Tuning a Minibinder Against a Bacillales DNA-Binding Protein

The target was a DNA-binding protein from Bacillales, or possibly one domain of it: MEYEVVYMKADYEPWWMFEDWEKMVQVRKHFETAEEAKGYLGELKNEFSAKYNYAEERNDCFFAYWSDCERMFCEGCDEDLQIFHGIISLVNGKPASITLINNSNI

The starting design was a minibinder of 74 residues: NRKMSLEELKELVEKIKSKYGDFEISEKKMKKVVKDRSARAIYHLFLSAMKDFSFENKMKAMKEVEKFIKELQQ

Predicted complex (target, then binder):
């Protein structure tokens, strides 16, 4: 089992995973155990919860943090886009919950 | 290599409306996106217009948008 936690910074939430999502990655860490990955994920969530005003999560593997004032002009869109600080947890390269890894694999 | 036309973008809008829910995009915004042709601008054109969609319907609609973009690139 390969566990990863990814931090990405993009003008869209992490659950969209548009074709260019890997180019938005700031940090990608690999772990041998779910316990180590849970620890790192918890540290990031605590840090981002303290830094940013809003949070939303999907499927216990996509976590988005943002503040209204952090925006970037998109010339092709002709508007200011919300910047999202996104976290993705991955198991064997695919988005998956690492806190709900249950005994179904045992 | 083919260029996206305004008519093709309008057809995508009607396809999504027929399947997933009602929304509107101004012709001015559509014309700007047609001119700029960036995949990123197309994604955001639809995401902002469908802000009132349920998450499930928005995900399905955005799969159609992604398919449309991939077909333009062929």
């Amino acid at each position: 089992m390969e566990y990863e936690v990814v931090y990405m910074k993009a003008d869209y939430e992490p659950w969209w995973m548009f074709e260019d999502w890997e180019k938005m990655v700031q940090v990608r860490k690999h772990f041998e155990t779910a316990e180590e990955a849970k620890g790192y994920l918890g540290e990031l969530k605590n840090e981002f919860s303290a830094k940013y005003n809003y949070a939303e999560e999907r499927n216990d593997c996509f976590f988005a943090y943002w503040s209204d004032c952090e925006r970037m002009f998109c010339e092709g869109c002709d508007e200011d886009l919300q910047i999202f600080h996104g976290i993705i947890s991955l198991v064997n390269g695919k988005p998956a919950s690492i806190t709900l890894i249950n005994n179904s694999n045992i | 290599n083919r260029k996206m036309s305004l008519e093709e973008l309008k057809e995508l809008v009607e396809k999504i409306k027929s399947k997933y829910g009602d929304f509107e995009i101004s012709e001015k915004k559509m014309k700007k996106v047609v001119k700029d042709r960036s995949a990123r601008a197309i994604y955001h054109l639809f995401l902002s217009a469908m802000k009132d969609f349920s998450f499930e319907n928005k995900m399905k609609a955005m799969k159609e948008v992604e398919k449309f973009i991939k077909e333009l690139q062929q």

The site on the target combined an aromatic patch (W15, W16 and F18), a stretch running from M72 to L81, and several acidic residues, including D11, D20 and D78. Binder helix 2 set K32 against target D78 and D36 against target G76. From helix 3, R40 and H44 engaged target D11, A41 met G76, and Y43 and L47 reached the aromatic patch. Helix 4 faced the same patch with F55, K58, M59 and M62.

All structures and outcomes described here were computed, not measured. Each trial mutated the best design so far, called the working design, and was compared with it.

In trial 1, after K to A at position 58 and M to Y at position 59, the binder was predicted to bind more tightly. K58 had lain against target W16, which the short alanine only grazed, while tyrosine kept the contact that M59 had made with W16. An aromatic ring may have suited the tryptophan better than a flexible methionine, but the effects of the two mutations could not be separated. Both entered the working design.

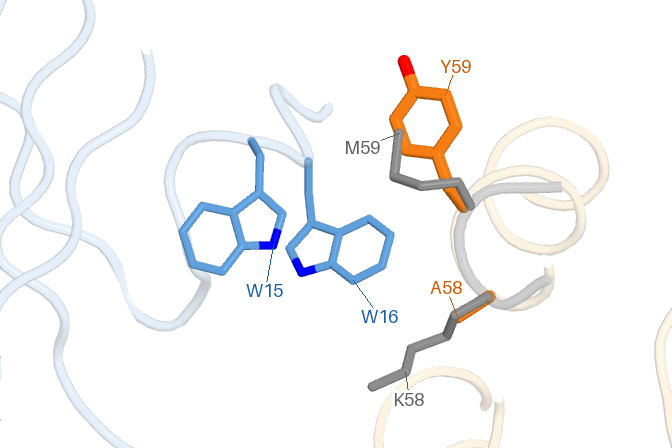
K to A at position 58 and M to Y at position 59 near target W15 and W16, with old side chains in gray, new ones in orange and target residues in blue. Only one of the repeated predictions is pictured each time, with dashes for its possible hydrogen bonds; the discussion ignores those that don't recur across predictions.

Trial 2 made R to E at position 40 and F to H at position 55, and predicted recognition of the target deteriorated sharply. R40 had formed a salt bridge with target D11, and F55 had rested against target W15, W16 and R58. The mutant could not be placed reliably on the target. An acid facing D11 and a more polar ring beside the tryptophans were both plausible causes. Neither mutation was kept.

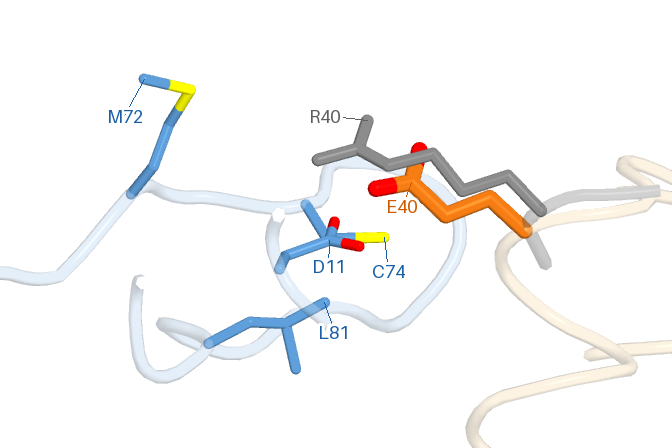
R to E at position 40, with target D11, M72, C74 and L81.

Introducing A to G at position 41 and L to M at position 47 in trial 3 greatly lowered the predicted affinity. The binder adopted a different pose, in which position 41 lost its hold on target G76 and position 47 left target W16 and F18, merely brushing E13. Glycine can loosen a helix, and methionine is more flexible than leucine, so either might have unseated helix 3. The pair was discarded.

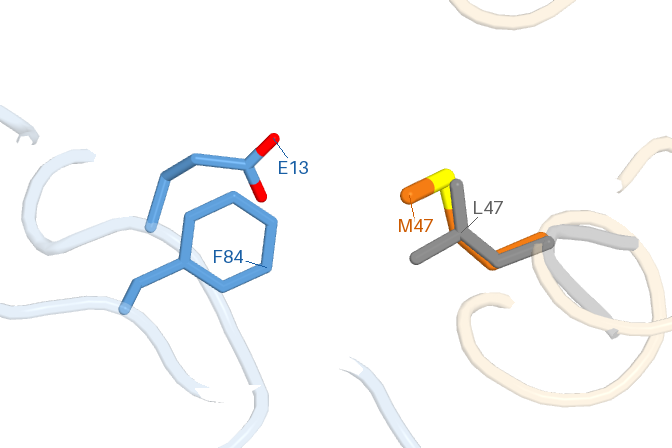
L to M at position 47, with the old binder laid onto the new pose and target E13 and F84 shown.

Relative to the working design, trial 4, with S to P at position 48 and E to Q at position 66, weakened the modelled interaction. Position 48 lost a faint contact with target E79, while position 66 traded glancing contacts with target M17 and E19 for a firmer one with F18. Proline lacks the backbone hydrogen that a helix needs, so it may have distorted helix 3, although it was not tested alone. Both mutations were dropped.

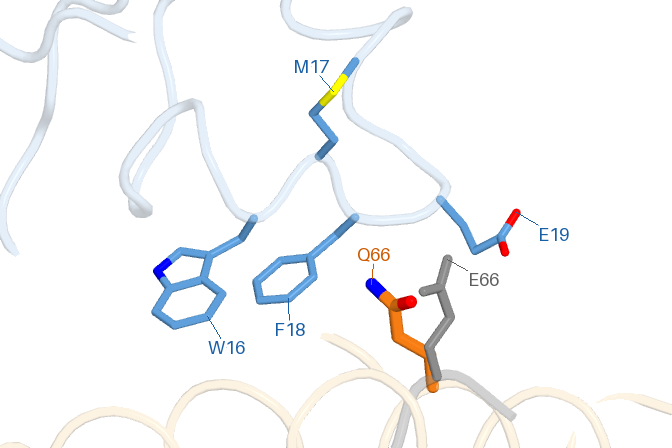
E to Q at position 66, with target W16, M17, F18 and E19.

After S to N at position 48 in trial 5, the binder was expected to bind about as before. Asparagine also gave up the faint contact with target E79. That contact therefore seemed dispensable, and its loss was an unlikely explanation for trial 4. Serine was retained.

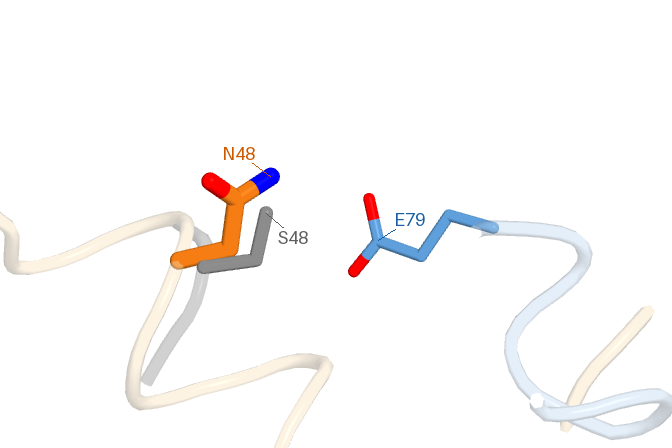
S to N at position 48, with target E79.

When trial 6 made Y to R at position 43, predicted recognition improved. Arginine preserved the tyrosine's contact with target F18 and added a salt bridge with target D20, and binder E66 also settled against F18. Arginine probably fitted here because its long stem could lie along an aromatic ring while its charged tip reached a neighbouring acid. The mutation was carried forward.

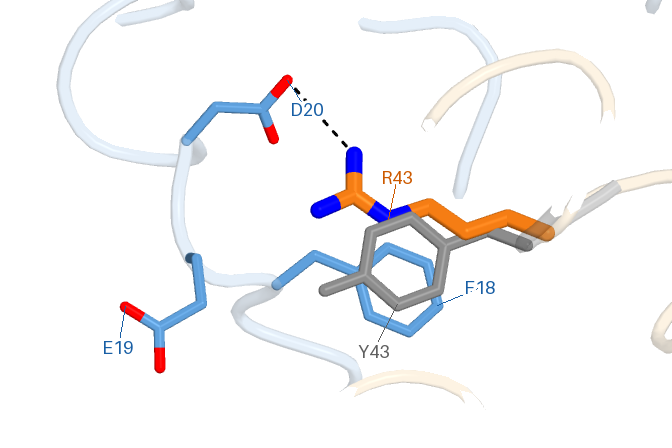
Y to R at position 43, with target F18, E19 and D20.

Introducing R to K at position 40 and M to A at position 62 in trial 7 reduced the computed affinity severely. Lysine maintained the salt bridge with target D11 and the contact with C74, and also reached L81. Alanine still touched target W16 and F18, and binder A58 made firmer contact with W16. The contacts thus showed no obvious loss, but alanine offered far less nonpolar surface than methionine and may have left the space by the rings underfilled. The working design stayed as it was.

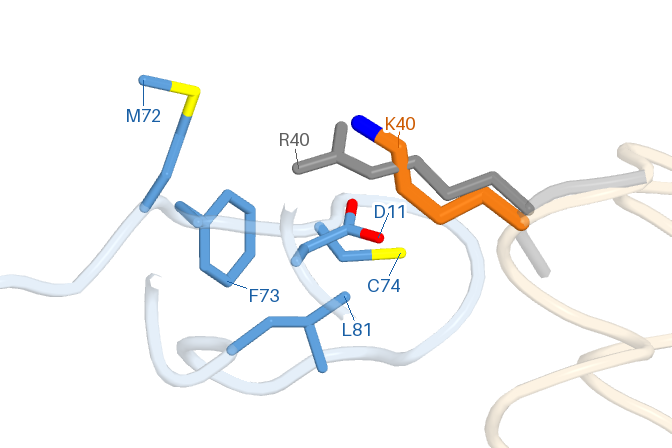
R to K at position 40, with target D11, M72, F73, C74 and L81.

Compared with the working design, A to E at position 58 in trial 8 made the predicted interaction weaker. Glutamate lay against target W16 more fully than alanine had. Elsewhere, binder R40 gained a hydrogen bond to the backbone of target F73, and binder H44 fitted less closely against target D11. The added contact may have come at the cost of placing a negative charge against a tryptophan on an already acidic target. Alanine was kept.

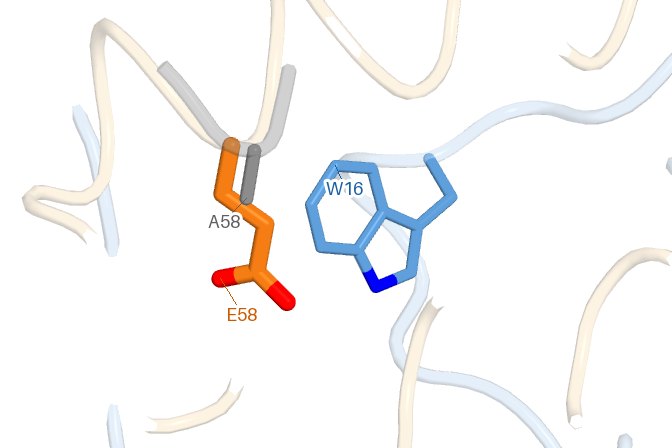
A to E at position 58, with target W16.

After D to A at position 36 in trial 9, predicted binding was essentially unchanged. Alanine met target G76 as aspartate had, suggesting that this helix 2 contact did not need the carboxylate. A salt bridge appeared between binder K32 and target D78 without any clear benefit. The mutation was not adopted.

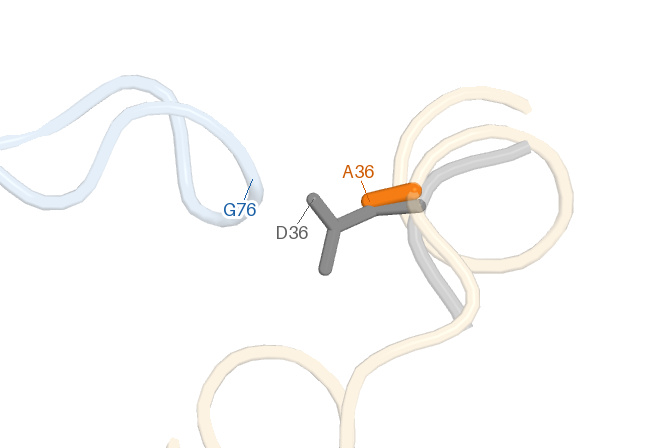
D to A at position 36, with target G76.

When trial 10 made R to K at position 40 alone, modelled recognition remained about the same. Lysine again held target D11 and C74 and extended to L81. Since this mutation was harmless by itself, the large loss in trial 7 most likely came from the alanine at position 62. R40 remained in the working design.

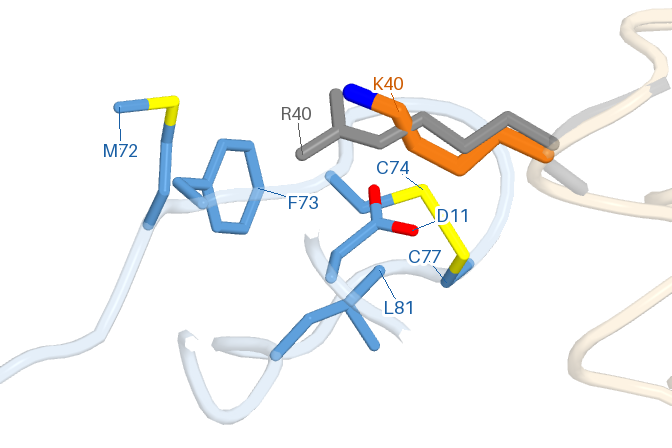
R to K at position 40, with target D11, M72, F73, C74, C77 and L81.

Introducing R to Y at position 40 and H to F at position 44 in trial 11 lowered the predicted affinity. Tyrosine touched target D11, but the salt bridge and the C74 contact were gone. Phenylalanine lay against target C77, E79 and L81, and could not reproduce the histidine's hydrogen bonds to D11 and its backbone. Together, the mutations stripped D11 of these polar partners, which probably accounted for the decline. Both were set aside.

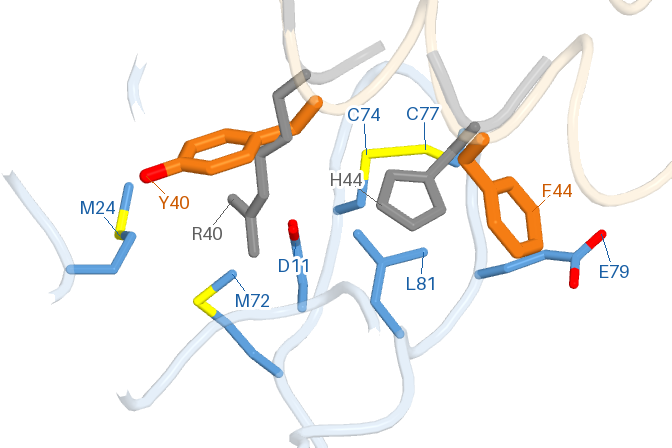
R to Y at position 40 and H to F at position 44, with target D11, C74, C77, E79 and L81.

Relative to the working design, F to P at position 55 and M to I at position 62 in trial 12 made the computed interaction much weaker. Proline still touched target R58 but no longer reached W15 or W16. Isoleucine stayed against target W16 and F18, and the salt bridge from binder K32 to target D78 reappeared. Removing a large ring from the tryptophans was a likely cost, though the branched isoleucine may have contributed. Neither mutation was retained.

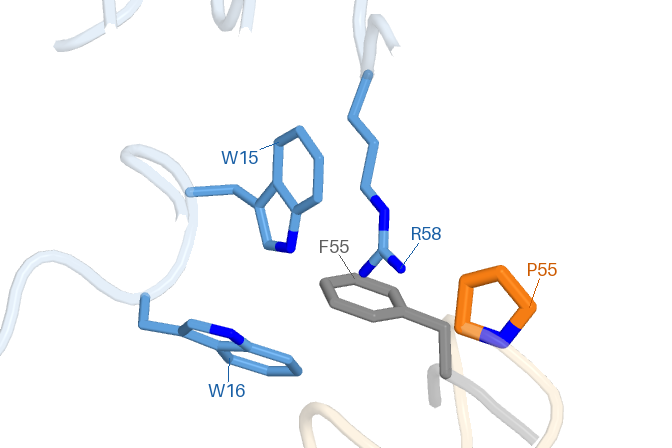
F to P at position 55, with target W15, W16 and R58.

After M to L at position 62 in trial 13, the binder was predicted to bind more loosely. Leucine contacted target W16 and F18 just as methionine had, so the identity of its neighbours did not explain the result. Taken with the alanine and isoleucine variants, it suggested that this spot needed the reach and flexibility of an unbranched chain as well as nonpolar character. Methionine stayed.

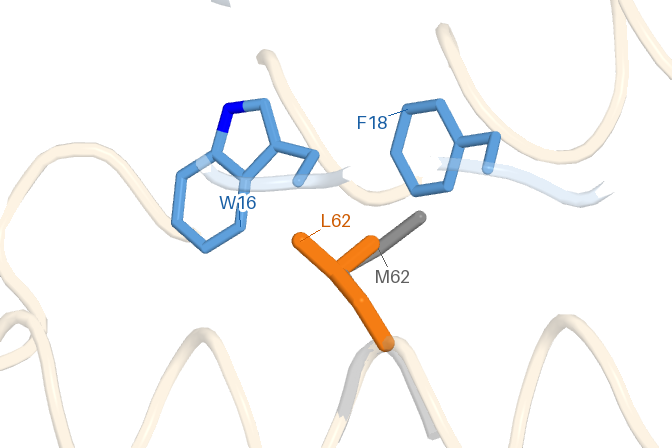
M to L at position 62, with target W16 and F18.

When trial 14 made R to W at position 43 and F to P at position 55, predicted recognition fell steeply. Tryptophan spread over target Y12, F18 and D20 but could not form the salt bridge with D20. Proline again lost target W15 and W16, and binder K32 again paired with target D78. The large losses here and in trials 2 and 12 all involved replacing F55, which pointed to its importance, although another mutation always accompanied it. The pair was rejected.

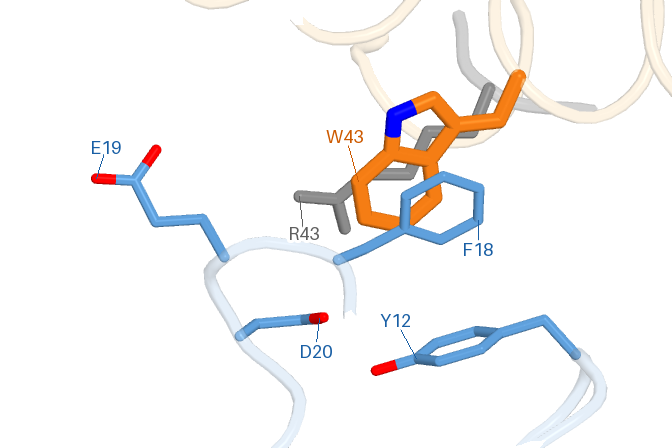
R to W at position 43, with target Y12, F18, E19 and D20.

Introducing R to N at position 37 and M to L at position 50 in trial 15 raised the predicted affinity. Neither position, the first in a loop and the second in helix 3, made a lasting contact with the target before or after. Binder K32 gained its salt bridge with target D78, but that had also occurred in trials that brought no improvement. The contacts left the gain unexplained, and an effect on the binder's own fold was only a possibility. Both mutations joined the working design.

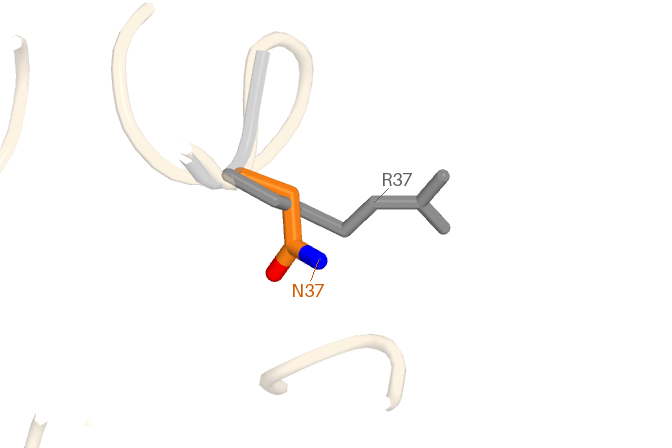
R to N at position 37, with no target residue close enough to be drawn.

Compared with this working design, V to S at position 33 and Y to I at position 59 in trial 16 left the modelled interaction about as strong. Serine lost the valine's light touch on target G76, while isoleucine took the tyrosine's place against target W16. Binder A58 met W16 more firmly, binder F55 lost contact with it, and the K32 salt bridge disappeared. Position 59 apparently did not require an aromatic ring, at least in this combination. The mutations were not carried forward.

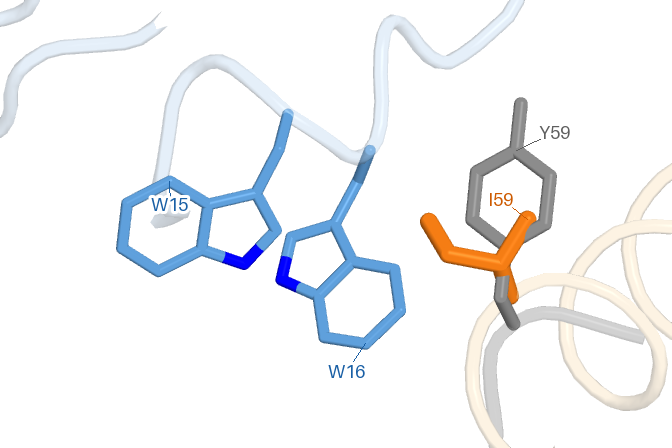
Y to I at position 59, with target W15 and W16.

After R to Q at position 40 in trial 17, the binder was expected to bind much as before. Glutamine replaced the salt bridge to target D11 with a hydrogen bond and lay against target C74 and L81. The salt bridge between binder K32 and target D78 was lost as well. A neutral hydrogen bond donor thus seemed sufficient at position 40. Arginine was retained.

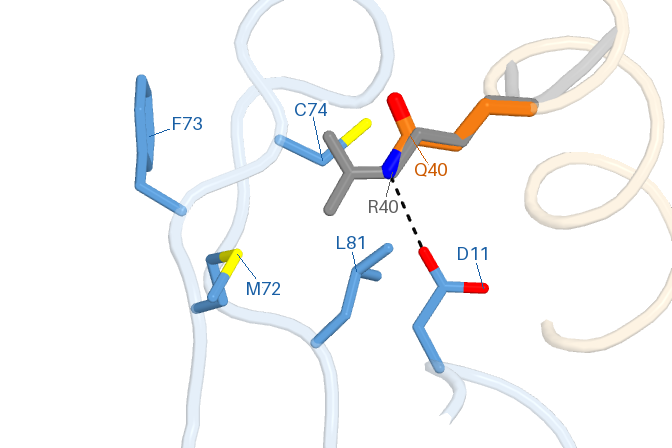
R to Q at position 40, with target D11, M72, F73, C74 and L81.

When trial 18 made R to K at position 40 in the current working design, predicted recognition was largely unaltered. As in trial 10, lysine kept the salt bridge with target D11 and the contact with C74, and added L81. Long polar side chains able to bond with D11 appeared interchangeable here, and the working design did not change.

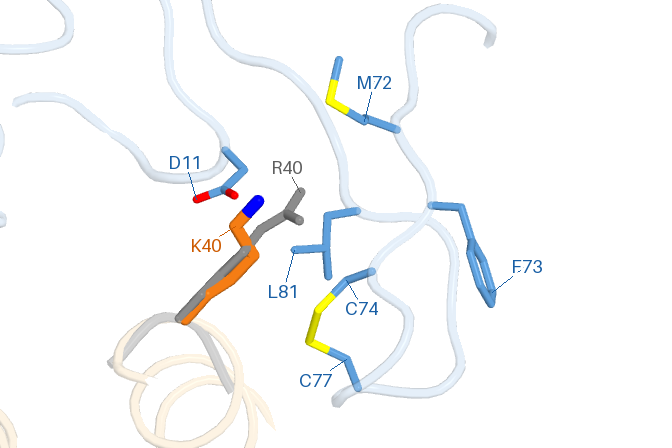
R to K at position 40, with target D11, M72, F73, C74, C77 and L81.

The best design overall was the one produced in trial 15: NRKMSLEELKELVEKIKSKYGDFEISEKKMKKVVKDNSARAIRHLFLSALKDFSFENAYKAMKEVEKFIKELQQ

It differed from the start in carrying N37, R43, L50, A58 and Y59. Its interface was modelled with confidence, and it was predicted to bind far better than the starting design.

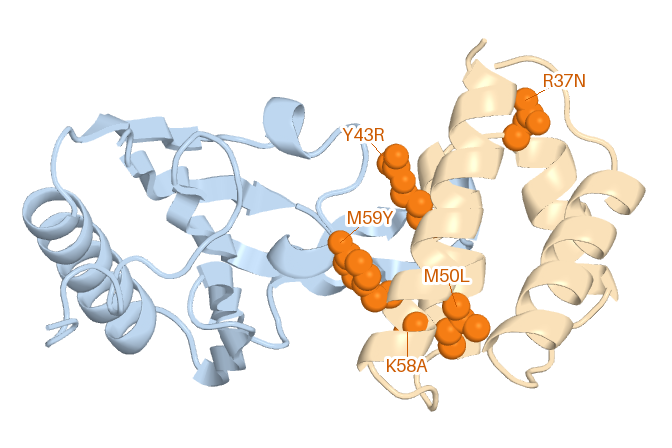
The whole final complex, with the target in pale blue, the binder in pale orange and the side chains that differ from the start as orange spheres.

The predictions favored a binder that covered the target's aromatic patch with well-fitted nonpolar side chains. Methionine was preferred at position 62, against target W16 and F18, where even leucine fell short. F55, L47 and A41 also appeared worth preserving, although each was changed only alongside another mutation. Beside W16, position 59 accepted tyrosine or isoleucine, and position 58 did better with alanine than with glutamate.

Around that patch, the predictions favored polar partners for the target's acids: arginine at position 43 to span F18 and D20, histidine at position 44 to hydrogen bond with D11, and arginine, lysine or glutamine at position 40. Positions 36 and 48 tolerated modest changes, and the salt bridge from K32 seemed optional. N37 and L50 were favored as a pair, for reasons the contacts did not reveal. The features to avoid, several of them seen only in paired mutations, were acids facing D11 or W16, aromatic replacements for the partners of D11, short or branched side chains at position 62, loss of the phenylalanine at position 55, and proline or glycine in the helices that met the target.